# Designing a nanobody against pyrroloquinoline-quinone synthase

The target is bacterial pyrroloquinoline-quinone synthase.

Target sequence: MLITDTLSPQAFEEALRAKGAFYHIHHPYHIAMHNGDATREQIQGWVANRFYYQTTIPLKDAAIMANCPDAQTRRKWVQRILDHDGSHGEDGGIEAWLRLGEAVGLSRDDLLSERHVLPGVRFAVDAYLISLVAPAGRRRPAAP

Starting nanobody, numbered sequentially along the chain: EVQLVESGGGLVQAGGSLRLSCVASGITSSIYPLAWYRQPPGNERDWVATILGSIPLYADSVKGRFTVSRDNAKNTLYLQMNSLEPEDTATYYCWDLDDGIWGQGTLVTVSS

The predicted pose of the binder on its target:
């Protein structure tokens, strides 16, 4: 029995989020951060790679919203996008992330250019996003 | 869904101490990164401290005076603020780095 055969769409998304994003986004720095011995460069690497994931969250939210027929629920997802992208001159989480990067010694261009994103992290994040925006990837197999 | 509630703010004289708390509900993992930001009156939100797994990180302006810690059993992030200065006056926010969720904030006022 595949996990997608028995779970609601919400439960499936939560399970995928907990497993996929955690392993692929955190893994390159896990031992150094766990042991408390991360170098400045490792911290910068972590920030730059997690920033890449942060830039996909509004895209992910838009994909979820596109498959939601309920207007009240769509309004909640719009608010999540605004929380990240900002609105009406107020900065959101993307800007907060950029300021964290500056505080640890990265330039804004270091983050925005994606030049420090590791190939494994890029692959994991792109695969996660594609699984949510692709029409075939959002369907689960028919249940009895 | 993640919700963050800050507490512990108040009025304190320069040189004093405060401890802020951020209680997170809906958090699913002990390695979920949480951070403290602050917004001084009339200014933008600026980063203060982050805890990444077991690694604390601090802005230069607070290093040595503030200590961030996390109680994973209670899903609570703490900020111990010592040797407070009037420039530390701000609304302090807890921020969930992964989901981009902000708390409502707690006001800290440091009088000279």

All structures and binding effects described here are computed predictions, not laboratory measurements.

## The CDR loops around target Trp46 and Arg50

Round 1 makes two replacements in the binder, L52G and D99K, and the predicted verdict on binding is neutral. In CDR2, Leu52 rests against target Met33 and Trp46, contacts that glycine gives up. In CDR3, Asp99 forms a salt bridge with target Arg17, whereas Lys99 makes a backbone hydrogen bond to target His84. The effects may be small or may cancel. The starting design remains the parent, the best design so far and the basis of the next round.

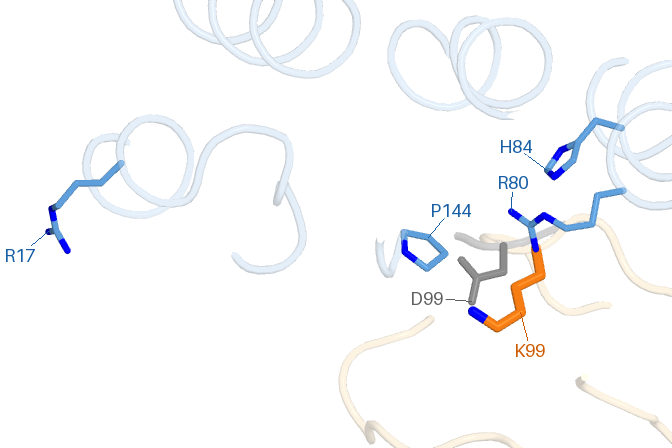
D99K near target Arg17, Arg80 and His84, with the old side chain gray, the new one orange and target residues blue. Dashes in these pictures mark polar contacts in a single prediction; the discussion ignores those that don't recur across predictions.

In round 2, D98S in CDR3 is expected to leave affinity intact. Asp98 has a salt bridge to target Arg50 and a backbone hydrogen bond to Gln54, while serine only grazes them. The pose shifts, bringing binder Ile31 and Tyr32 onto the target, which may compensate. The parent keeps aspartate.

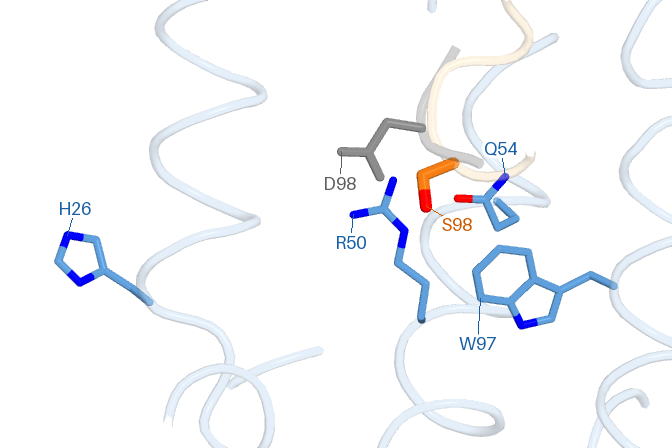
D98S with target Arg50, Gln54 and Trp97.

Round 3 sets P33T, in CDR1, against the parent: the two are predicted to bind about equally. Pro33 lies against target Trp46, but threonine finds no lasting partner. The binder settles differently, with Tyr32 now on target His34, and the replacement is not kept.

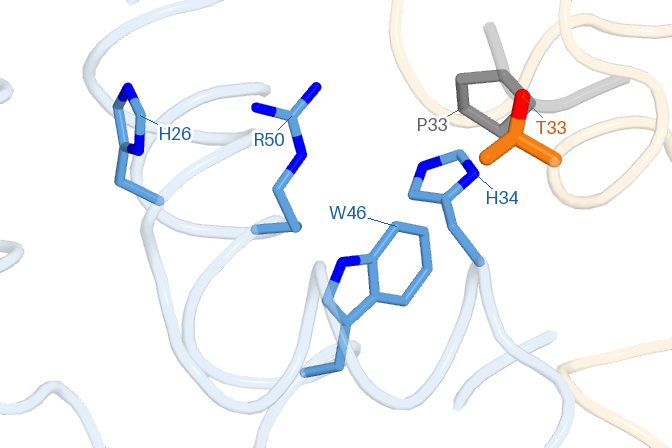
P33T with target His34, Trp46 and Arg50.

The L52M variant of round 4 probably binds as strongly as the parent, according to the prediction. The longer methionine retains target Met33 and Trp46 and reaches Val47 and Leu100. However, binder Glu44 loses its salt bridge to target Arg99, and the wider hydrophobic contact brings no net gain. Leu52 stays.

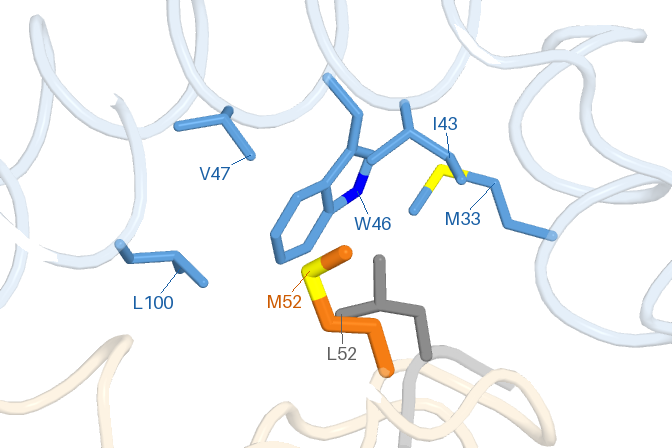
L52M among target Met33, Trp46, Val47 and Leu100.

For P33Q in round 5, the computed verdict is neutral. Glutamine leans on target Trp46 as proline does, though the pose moves. With threonine also tolerated, this parent seems to ask little of position 33, and it continues unchanged.

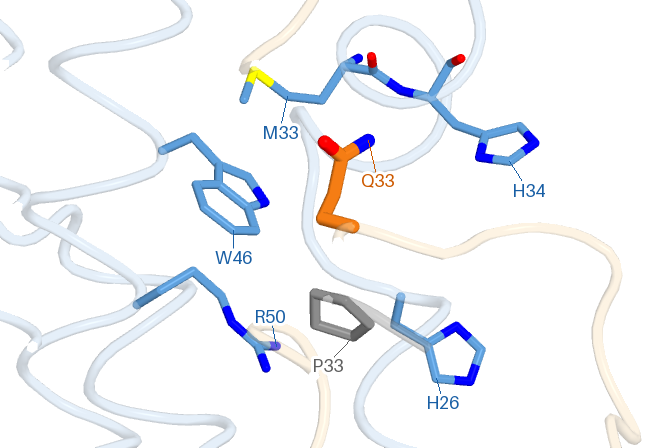
P33Q with target Met33, His34 and Trp46.

## CDR3 against the target helices

In round 6, L97Y in CDR3 is expected to raise affinity greatly. Leu97 contacts target Trp46 and Trp97. In a shifted pose, tyrosine lies against target Ala96, Trp97 and Leu100 and makes a backbone hydrogen bond to Trp97. Its broad ring plausibly suits this hydrophobic helical surface.

CDR1 also engages, with Ile31 on target His34 and Tyr32 on target Trp46 and Arg50. Framework Tyr37 leaves target Ala96, and framework Glu44 escapes the like charge of target Asp91. This variant becomes the parent.

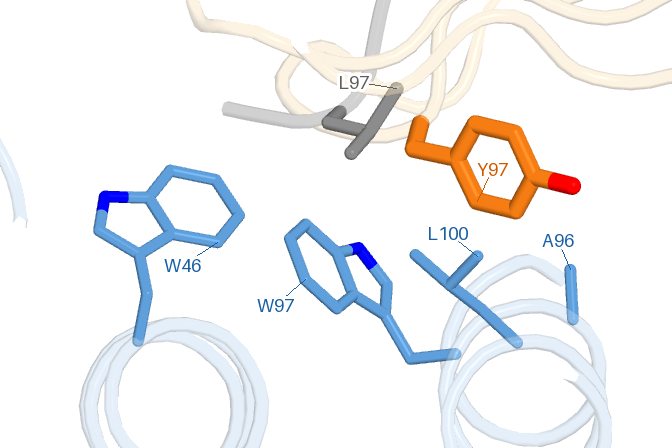
L97Y with target Trp46, Ala96, Trp97 and Leu100.

Round 7 compares I101V with the new parent: modelled binding is about the same. Both side chains at this CDR3 position merely brush target Arg80, so removing a methyl group has little to disturb. Ile101 is retained.

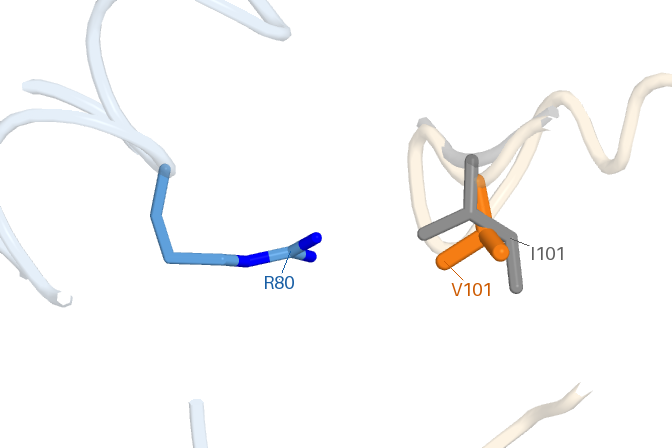
I101V beside target Arg80.

In round 8, the G100P variant is predicted to bind more strongly. Gly100 in CDR3 scarcely reaches target Arg80, Asp83 and His84, whereas proline sits against Asp83, His84 and Gly93. Its ring probably fills space that glycine leaves empty. Pro100 is carried forward.

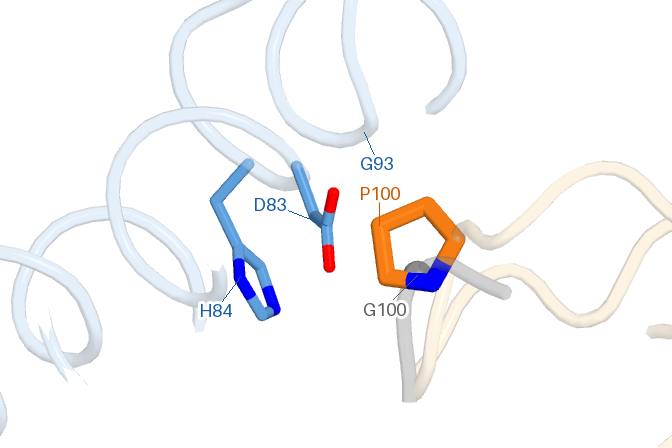
G100P with target Asp83, His84 and Gly93.

For Y97M in round 9, the predicted verdict is unfavorable. Methionine keeps the contacts with target Ala96, Trp97 and Leu100, including the backbone hydrogen bond, so these do not explain the loss. A flexible chain may cover the surface less well than a rigid ring. Tyr97 stays.

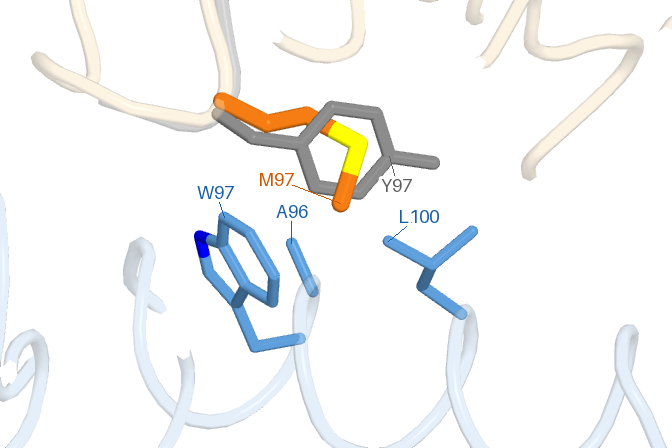
Y97M with target Ala96, Trp97 and Leu100.

In round 10, Y97T and D99E together are expected to lower affinity sharply. In the parent, Tyr97 lies on the target helix and Asp99 has no stable partner. The variant cannot be placed reliably, so its contacts are unknown. Loss of the large ring is a reasonable suspect, but the replacements are not separated here, and both are discarded.

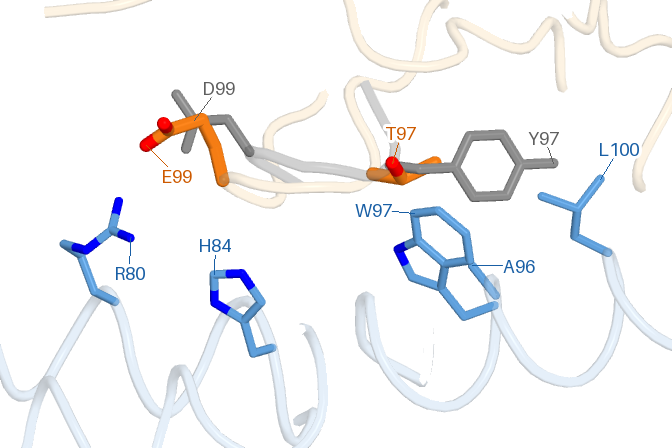
Y97T and D99E laid onto the parent's pose, with target Arg80, His84, Ala96, Trp97 and Leu100.

## Polar contacts of CDR1 and CDR3

Round 11 sets S29D with D99E against the parent: the variant is predicted to bind tighter. Neither original residue holds a steady contact. Asp29 in CDR1 now hydrogen-bonds to target His30 and His34 and rests on His34, a sensible pairing because a carboxylate accepts hydrogen bonds from histidine. Glu99 adds a backbone hydrogen bond to target Arg80. Either could contribute, and both enter the parent.

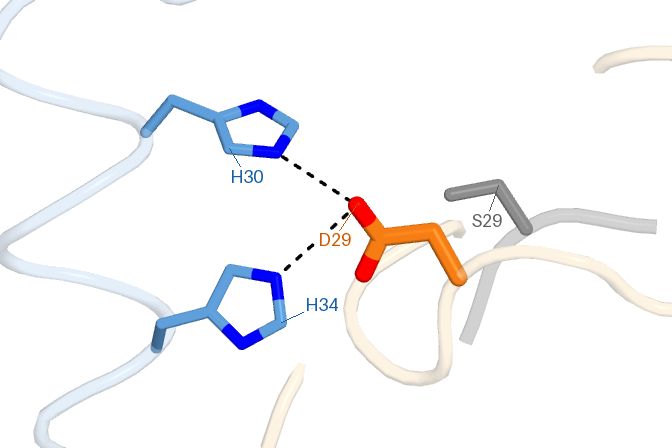
S29D with target His30 and His34.

The E99P variant of round 12 is modelled as binding about as strongly as the parent. Proline loses the backbone hydrogen bond to target Arg80, while binder Tyr32 gains a hydrogen bond to target Arg50 and binder Asp98 settles on target Gln54. The Arg80 bond thus appears dispensable or replaceable. Glu99 remains.

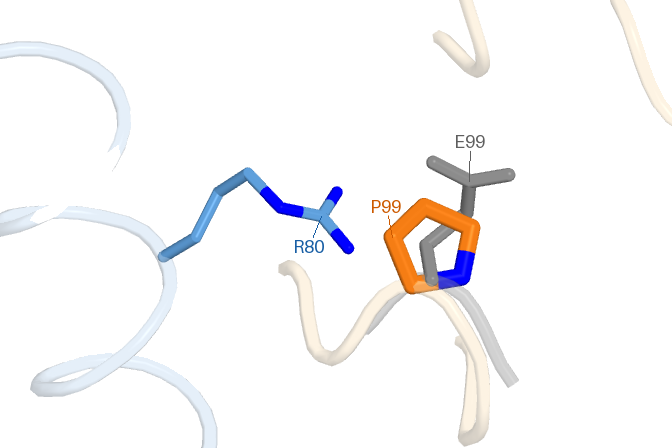
E99P beside target Arg80.

Looking at D29V in round 13, the computed verdict is unfavorable. Valine's side chain cannot hydrogen-bond, and it loses touch with target His30 and His34. Binder Ser30 picks up His34, but binder Ile31 and Tyr32 leave target Trp46 and Arg50, respectively. This single replacement suggests that Asp29 matters in its own right, perhaps by positioning CDR1, and the parent keeps it.

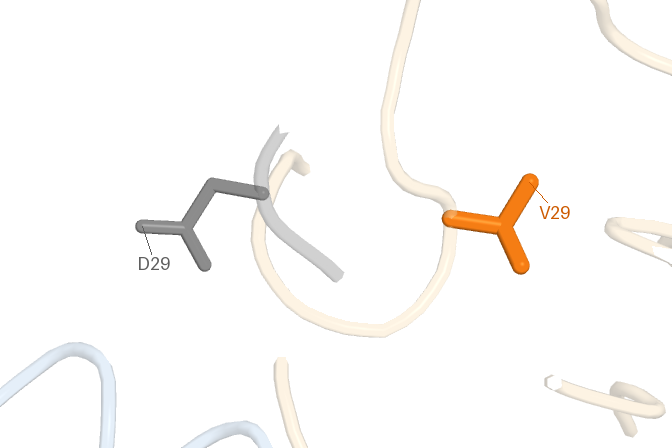
D29V with the parent laid onto the new pose and no target residue near enough to draw.

## CDR3 from target Arg80 to Leu100

In round 14, P100A is expected to raise affinity. Alanine keeps target Asp83 and His84 but gives up Gly93, and binder Asp98 gains a backbone hydrogen bond to target Gln54. A methyl group may supply enough packing while freeing the loop from proline's constraint. Ala100 joins the parent.

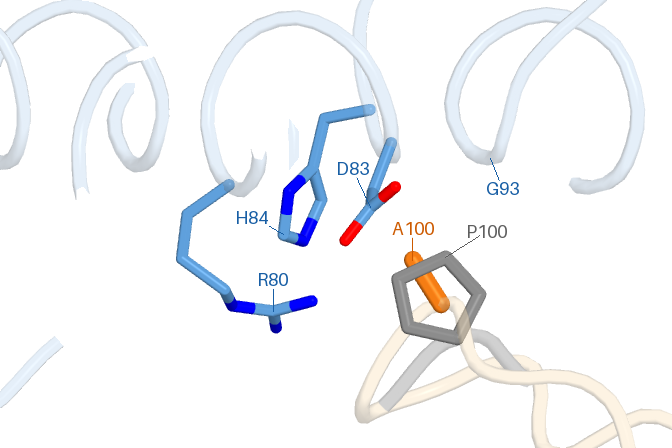
P100A with target Asp83, His84 and Gly93.

Round 15 compares Y97L with the parent: predicted binding is weaker. Leucine has the same partners as tyrosine, target Ala96, Trp97 and Leu100, while binder Asp29 loses its hydrogen bond to target His34. As with methionine, the local contacts leave the difference unexplained, though ring shape may matter. Tyr97 is kept.

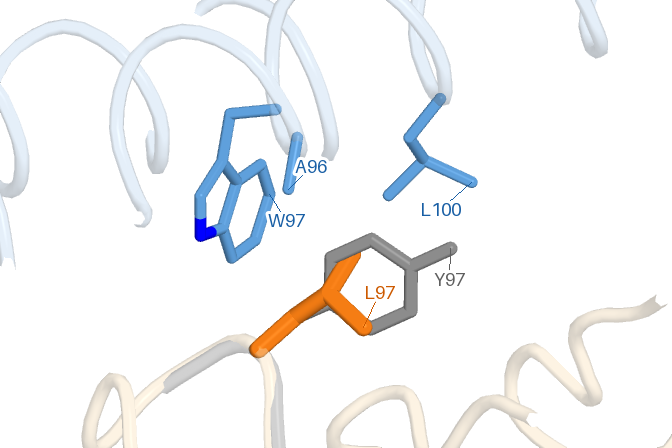
Y97L with target Ala96, Trp97 and Leu100.

The I101L variant of round 16 is predicted to bind about as strongly as the parent. Leucine, like isoleucine, only skims target Arg80, so moving the branch seems immaterial. The parent is unchanged.

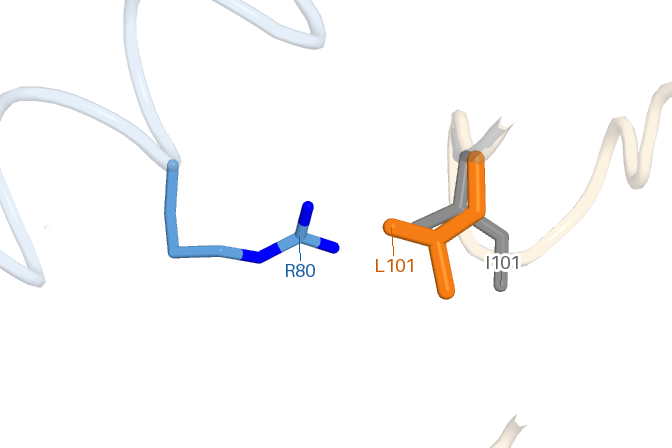
I101L beside target Arg80.

For A100G in round 17, the modelled verdict is unfavorable. Removing the methyl group trades packing on target Asp83 and His84 for faint contact with Arg80 and Asp83. Glycine may also loosen the loop. Ala100 stays.

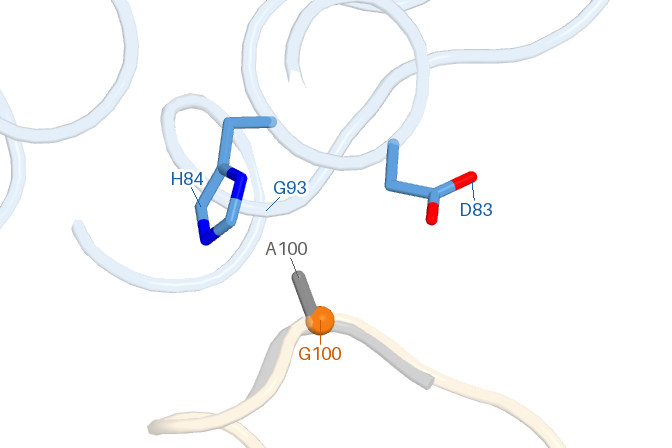
A100G with target Asp83, His84 and Gly93.

In round 18, I101T is expected to leave affinity much as it is. Polar threonine makes the same glancing contact with target Arg80 as isoleucine, consistent with a position at the rim of the interface. It is not adopted.

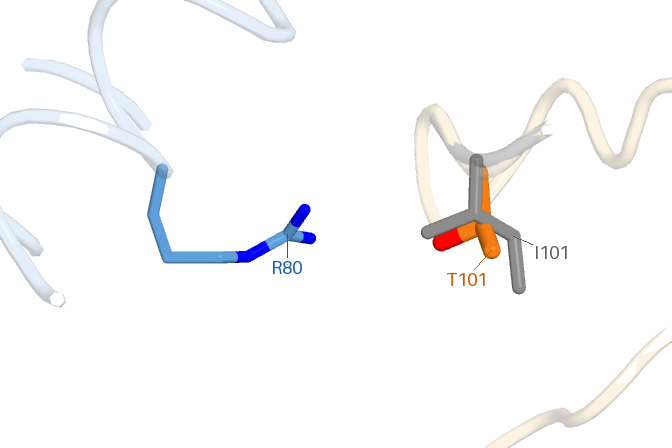
I101T beside target Arg80.

## The interface as a whole

The best design carries S29D, L97Y, D99E and G100A. It is predicted to bind far better than the starting nanobody, with a confidently modelled interface.

Final sequence: EVQLVESGGGLVQAGGSLRLSCVASGITDSIYPLAWYRQPPGNERDWVATILGSIPLYADSVKGRFTVSRDNAKNTLYLQMNSLEPEDTATYYCWDYDEAIWGQGTLVTVSS

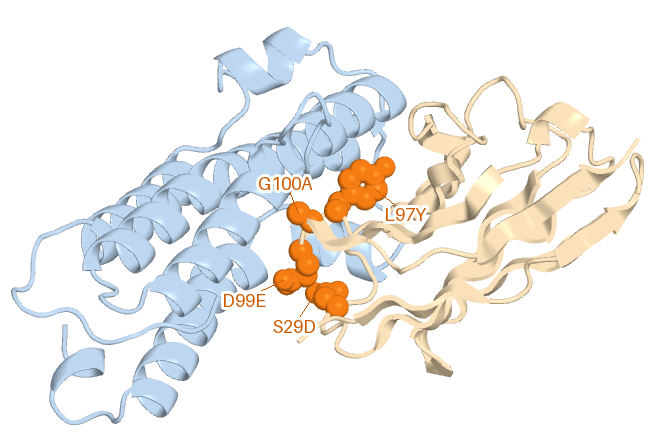
The final complex, with the target pale blue, the binder pale orange and side chains that differ from the start as orange spheres.

The predictions favor a binder that covers the target's hydrophobic helical surface. Binder Tyr97 lies on target Ala96, Trp97 and Leu100, binder Trp95 meets target Gly93 and Ala96, and binder Ile31, Tyr32, Pro33 and Leu52 gather around target Trp46. Around this core, they favor aspartate at binder position 29 for target His30 and His34, and a small side chain at position 100, alanine ahead of proline, for target Asp83 and His84.

Binder Asp98 pairs with target Arg50 and Gln54. Like positions 33 and 52, it tolerates replacement in the starting design but is untested in the final pose. Positions 99 and 101 appear permissive. The predictions argue against leucine, methionine and probably threonine at binder position 97, valine at 29, and glycine at 100.